Biochemist: The target is a CAT RNA binding domain-containing protein from Enterococcus, and the binder is a nanobody, each numbered sequentially along its chain.

Target: MKIKKKLNNNAIITRNEQNQEIIVVGKGIAYGKTINSLVEKKKIYKIFVPENKGDKKRISDMVQQIPVQYIEISEKIISYARREYKLVLNESIYLSLTDHISSSIERYEQGVFLKNKFLWEIKHFGSVAKF

Starting design: QVQLVEYGGGSVQAGGYLRLSCVASGSISGIAVMGWYRQAPGKERELVASIWRDGVTDYADSVKGRFTISRDNAKNTVYLQMNSLKPEDTAVYYCAARKYGPYSSPYWGQGTQVTVSS

How does the nanobody sit?

Structural biologist: All structures and binding effects here come from computation rather than measurement. The nanobody covers a mostly helical surface. In CDR2, R53 forms salt bridges with target D61 and D99, D54 pairs with target R107, and W52 and V56 lie against that same arginine. In CDR3, Y100 covers target I66, P67, Y70 and E106, and Y103 meets target F113. The backbone of CDR1's G30 hydrogen-bonds to target Q65.

Biochemist: What does W52D/Y100M, in CDR2 and CDR3, do?

Structural biologist: Predicted affinity decreases sharply, and the candidate has no reliable pose. Two broad aromatic surfaces disappear, and the aspartate may also repel target E106, which W52 touched.

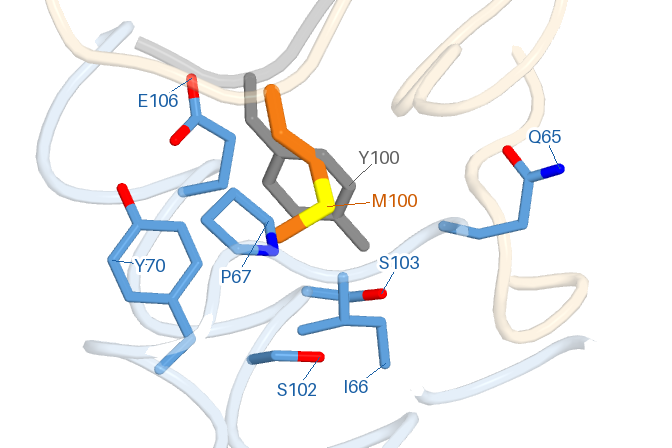
Y100M overlaid on the earlier pose near target I66, P67 and Y70, with the old side chain gray, the new one orange and target residues blue. In every panel, a dashed line is a polar contact in that particular model; only those that persist from model to model count as bonds in the text.

Biochemist: And G30Y/Y103R, in CDR1 and CDR3?

Structural biologist: It is expected to be a stronger binder and becomes the best design so far. The pose shifts, and Y30 reaches target D61, M62, Q65 and I66 and hydrogen-bonds to target D99. R103 loses target F113, while binder R98 gains a salt bridge to target E106. The added tyrosine surface plausibly helps, though neither substitution is isolated.

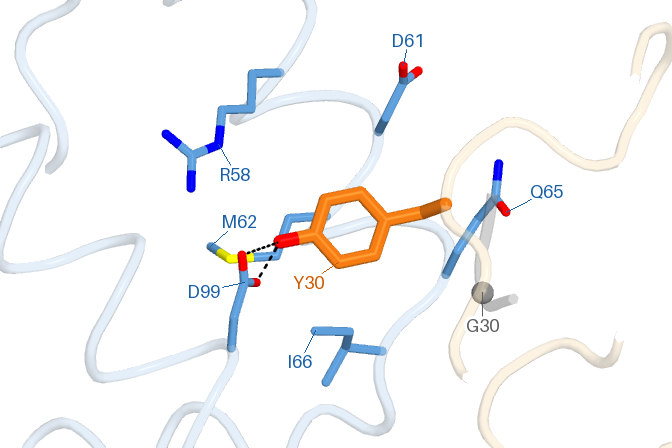
G30Y near target M62, Q65 and D99, with the old binder overlaid on the new pose.

Biochemist: What about I28R in CDR1?

Structural biologist: Predicted affinity is essentially unchanged, so I28 stays. Arginine rests against target Q65, which isoleucine only grazed, but the loss of binder R98's salt bridge may offset that.

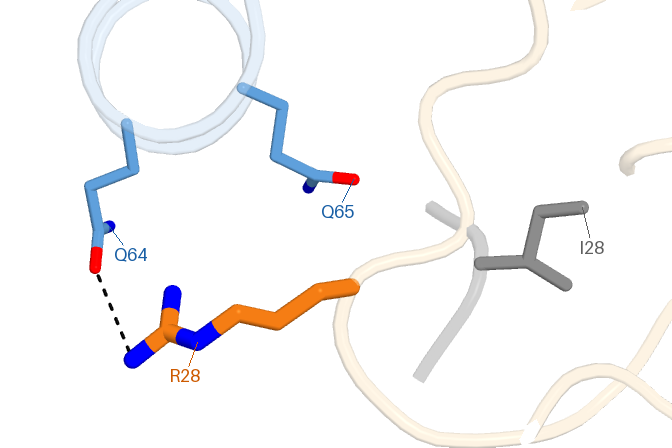
I28R beside target Q64 and Q65.

Biochemist: How does R53Y/V56Q in CDR2 fare?

Structural biologist: It is expected to be a much weaker binder, with no dependable placement. Tyrosine cannot replace R53's salt bridge to target D99, and glutamine puts a polar group where V56 lay against target R107. Either could contribute.

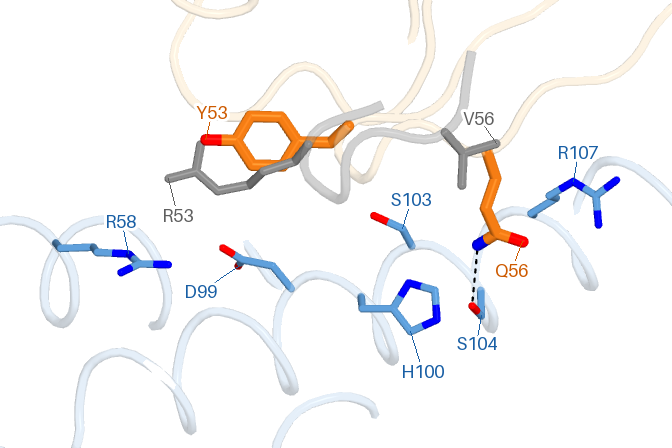
R53Y/V56Q near target D99 and R107.

Biochemist: Suppose we take W52T/Y100M, in CDR2 and CDR3?

Structural biologist: Predicted affinity decreases steeply, leaving the pose uncertain. Threonine is probably too small to cover target S103, E106 and R107 as W52 does, and methionine lacks the hydroxyl Y100 offers target S103.

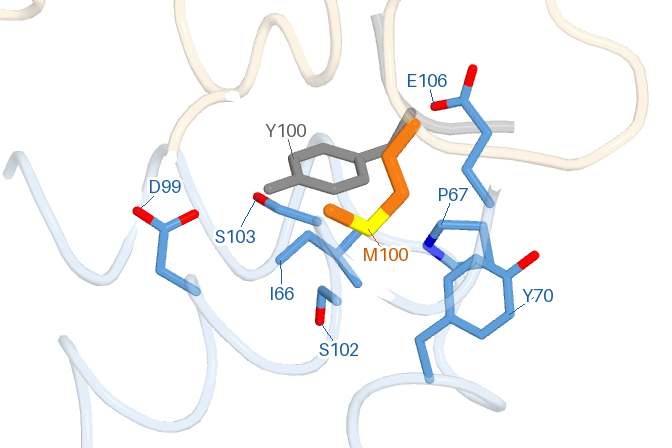
Y100M near target I66, S103 and E106.

Biochemist: And R53T/D54P, both in CDR2?

Structural biologist: A far weaker binder is expected, without a convincing pose. The salt bridges to target D99 and R107 are removed, along with D54's hydrogen bond to target H100. Proline could also distort the loop.

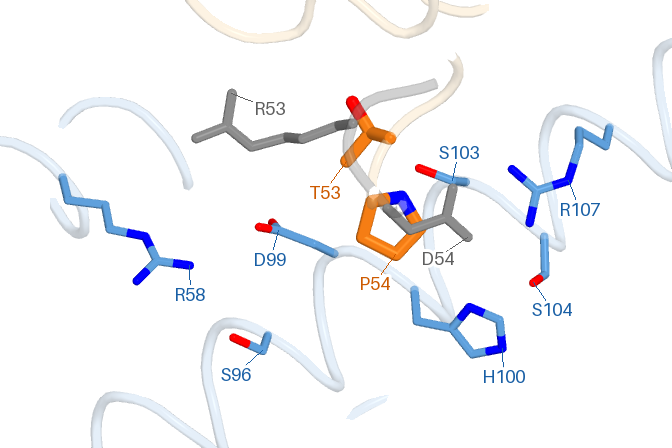
R53T/D54P overlaid on the earlier pose near target D99, H100 and R107.

Biochemist: What happens with Y30L/Y100L, in CDR1 and CDR3?

Structural biologist: There is a large decrease in predicted affinity, and no clear binding position. Both tyrosines touch target I66, and they hydrogen-bond to target D99 and S103 respectively. Leucine stays hydrophobic but offers neither ring nor hydroxyl.

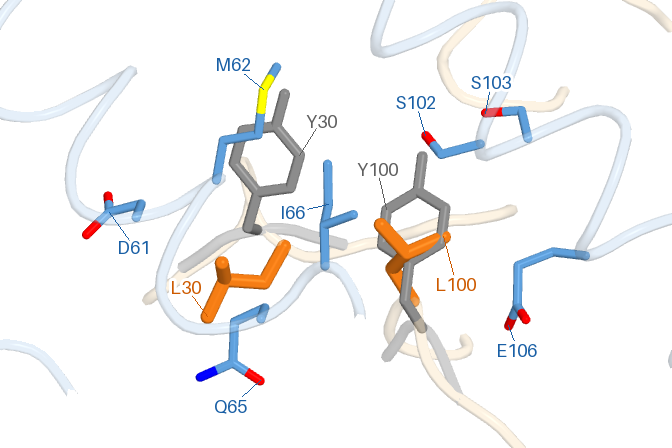
Y30L/Y100L near target Q65, I66 and S103.

Biochemist: How about P102S in CDR3?

Structural biologist: Predicted affinity increases, making this the best design so far. Serine, like proline, only brushes target E106, so the benefit may come from a freer backbone. The pose shifts: binder R53 regains target D61 and I66, while Y30 trades target D61, M62 and D99 for P67.

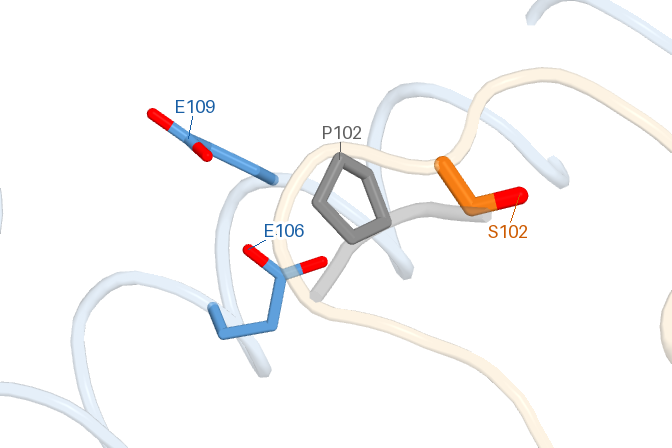
P102S near target E106 and E109.

Biochemist: And S29H/A32G in CDR1?

Structural biologist: This candidate is expected to be a weaker binder. Histidine skims target Q64 and Q65 just as serine did, and glycine loses A32's faint contact with target E106. Such small contact changes explain little.

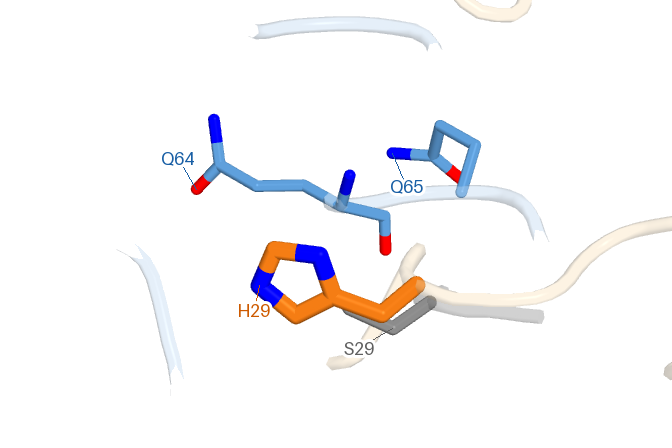
S29H beside target Q64 and Q65.

Biochemist: What does G101Y do in CDR3?

Structural biologist: Predicted affinity decreases. The backbone hydrogen bond to target E106 survives and the ring reaches target P67 and Y70, but binder Y100 loses target S102. The loop may need glycine's small size or flexibility.

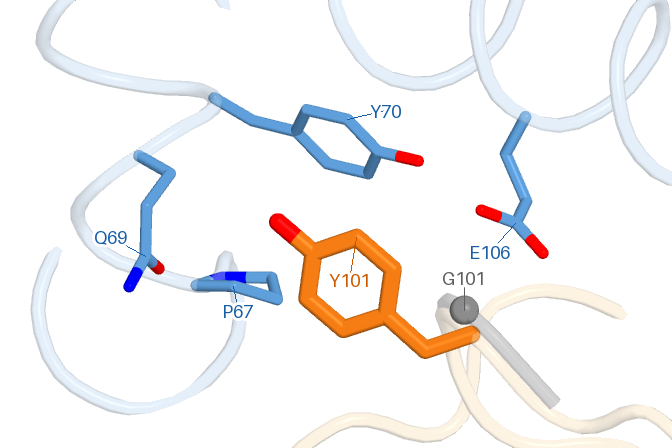
G101Y near target P67, Y70 and E106.

Biochemist: What about Y30W/K99R, in CDR1 and CDR3?

Structural biologist: It is expected to be a much weaker binder. W30 spreads onto target D61, M62 and D99, and R99 makes a backbone hydrogen bond to target Q110. However, the pose shifts and binder R53 loses target D61 and I66, so the extra bulk may unsettle CDR2.

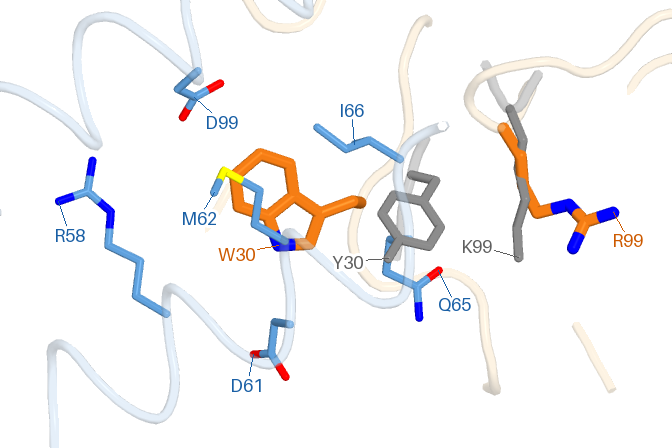
Y30W/K99R near target D61, M62 and D99, with the old binder overlaid on the new pose.

Biochemist: And Y30L/R98Q, in those same loops?

Structural biologist: Predicted affinity decreases. Leucine preserves tyrosine's contacts with target Q65, I66 and P67, whereas Q98 scarcely reaches target Q110, where arginine rested. That suggests a cost at binder position 98, without isolating it.

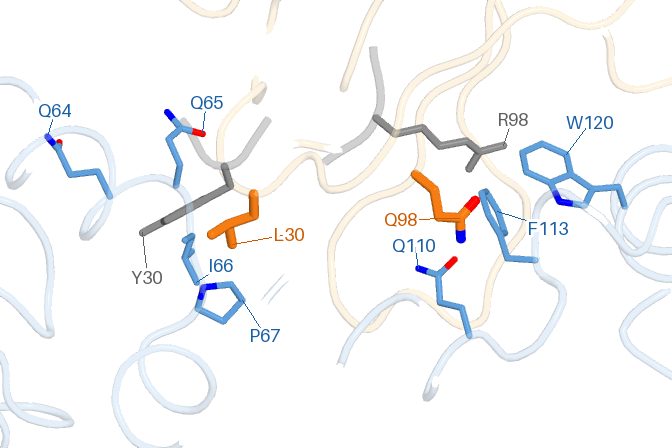
Y30L/R98Q near target Q65, P67 and Q110.

Biochemist: How does R98Y in CDR3 do alone?

Structural biologist: A weaker binder is expected. Tyrosine keeps target Q110 and adds L114, and binder D58 gains a salt bridge to target K115. These gains don't explain the decline; perhaps arginine's charge matters near acidic target E106.

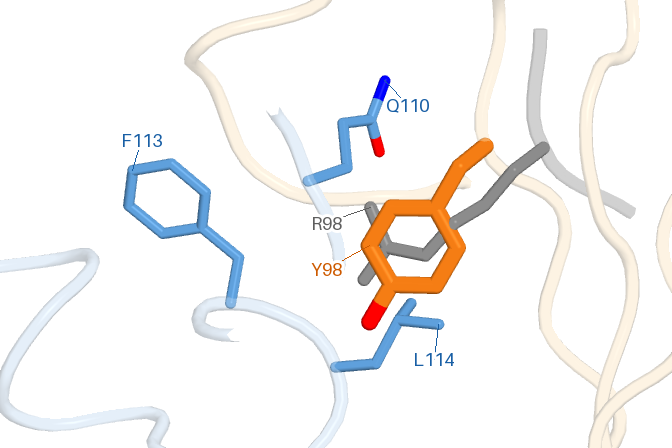
R98Y near target Q110, F113 and L114.

Biochemist: What about I28R/Y30Q in CDR1?

Structural biologist: Predicted affinity increases, and this is now the best design so far. Q30 hydrogen-bonds to the backbone of target Q64 and lies against target Q65 and P67. Binder R53 exchanges its salt bridge to target D61 for a hydrogen bond to target Q65. R28 makes no lasting contact and was neutral earlier, so glutamine's amide is the likelier contributor.

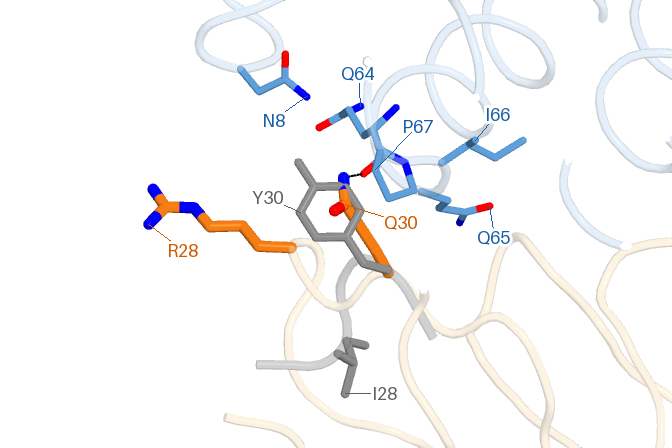
I28R/Y30Q near target Q64, Q65 and P67.

Biochemist: And D54L/R103L, in CDR2 and CDR3?

Structural biologist: Predicted affinity decreases greatly, and the placement becomes unreliable. Leucine cannot reproduce D54's salt bridge to target R107 or its side-chain hydrogen bonding near target H100. R103, by now touching target F113, is replaced too, so the cause may be shared.

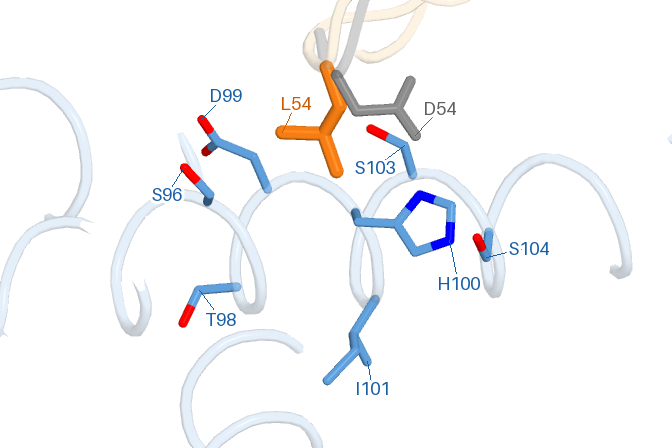
D54L overlaid on the earlier pose near target D99, H100 and S103.

Biochemist: What does Y100I/S102G in CDR3 give?

Structural biologist: It is expected to be a weaker binder. Isoleucine still covers target I66, P67, Y70 and E106, but loses the hydrogen bond to target S102. Binder Q30 also loses its bond to target Q64, and the new glycine may loosen the loop.

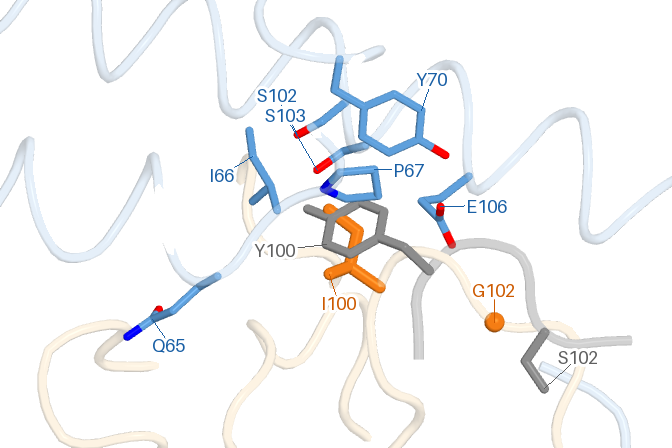
Y100I/S102G near target I66, Y70 and S102.

Biochemist: How about Q30V/R53Y, in CDR1 and CDR2?

Structural biologist: A much weaker binder is expected, with no trustworthy pose. Valine lacks the amide that reaches target Q64, and tyrosine lacks the charge that pairs with target D99. Both losses could matter.

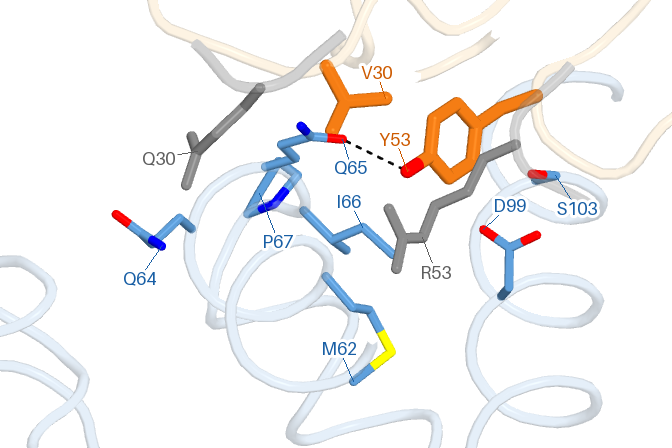
Q30V/R53Y near target Q64, Q65 and D99.

Biochemist: And R98Q/Y100I in CDR3?

Structural biologist: Predicted affinity decreases markedly, and the pose is unresolved. R98 and Y100 hydrogen-bond to target Q110 and S102 respectively. Each substitution appeared earlier in a weaker candidate that kept a pose, so their costs may add up.

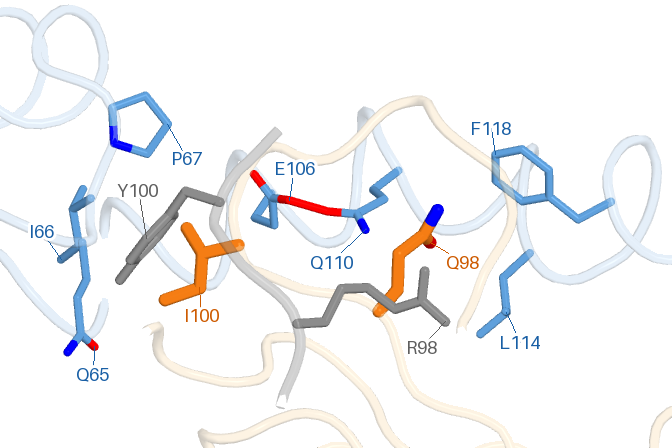
R98Q/Y100I near target I66, E106 and Q110.

Biochemist: Which design is best overall?

Structural biologist: The one carrying I28R/G30Q/P102S/Y103R relative to the start. It is expected to be a much stronger binder, with a confidently modelled interface.

Final design: QVQLVEYGGGSVQAGGYLRLSCVASGSRSQIAVMGWYRQAPGKERELVASIWRDGVTDYADSVKGRFTISRDNAKNTVYLQMNSLKPEDTAVYYCAARKYGSRSSPYWGQGTQVTVSS

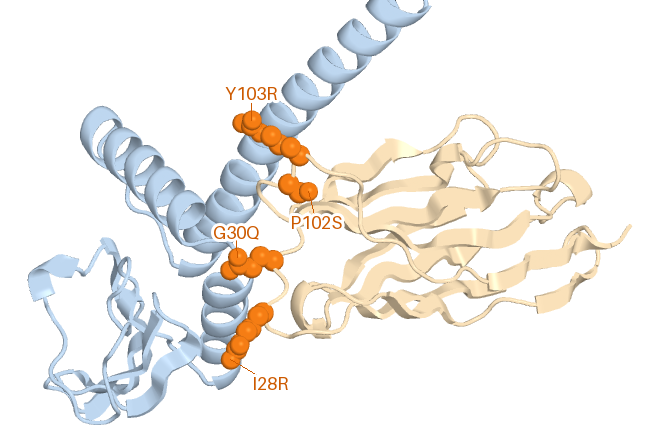
The final complex, with the target pale blue, the binder pale orange and side chains that differ from the start as orange spheres.

Biochemist: So what does this target want from a binder?

Structural biologist: The predictions favor complementary charges in CDR2: R53 for target D99, and D54 for target R107 and H100, flanked by W52 and V56. In CDR3, they favor Y100, with its ring against target I66, P67 and Y70 and its hydroxyl available for hydrogen bonding. They also favor R98 beside target Q110, glycine at binder position 101 and serine over proline at 102. In CDR1, Q30 appears to suit the polar edge at target Q64 and Q65.

The predictions argue against removing the CDR2 charges or replacing W52 and Y100, although those substitutions always came in pairs, leaving individual costs uncertain. Also avoid adding bulk just to touch more of the target: tyrosine at binder position 98 or 101 makes new contacts yet lowers predicted affinity.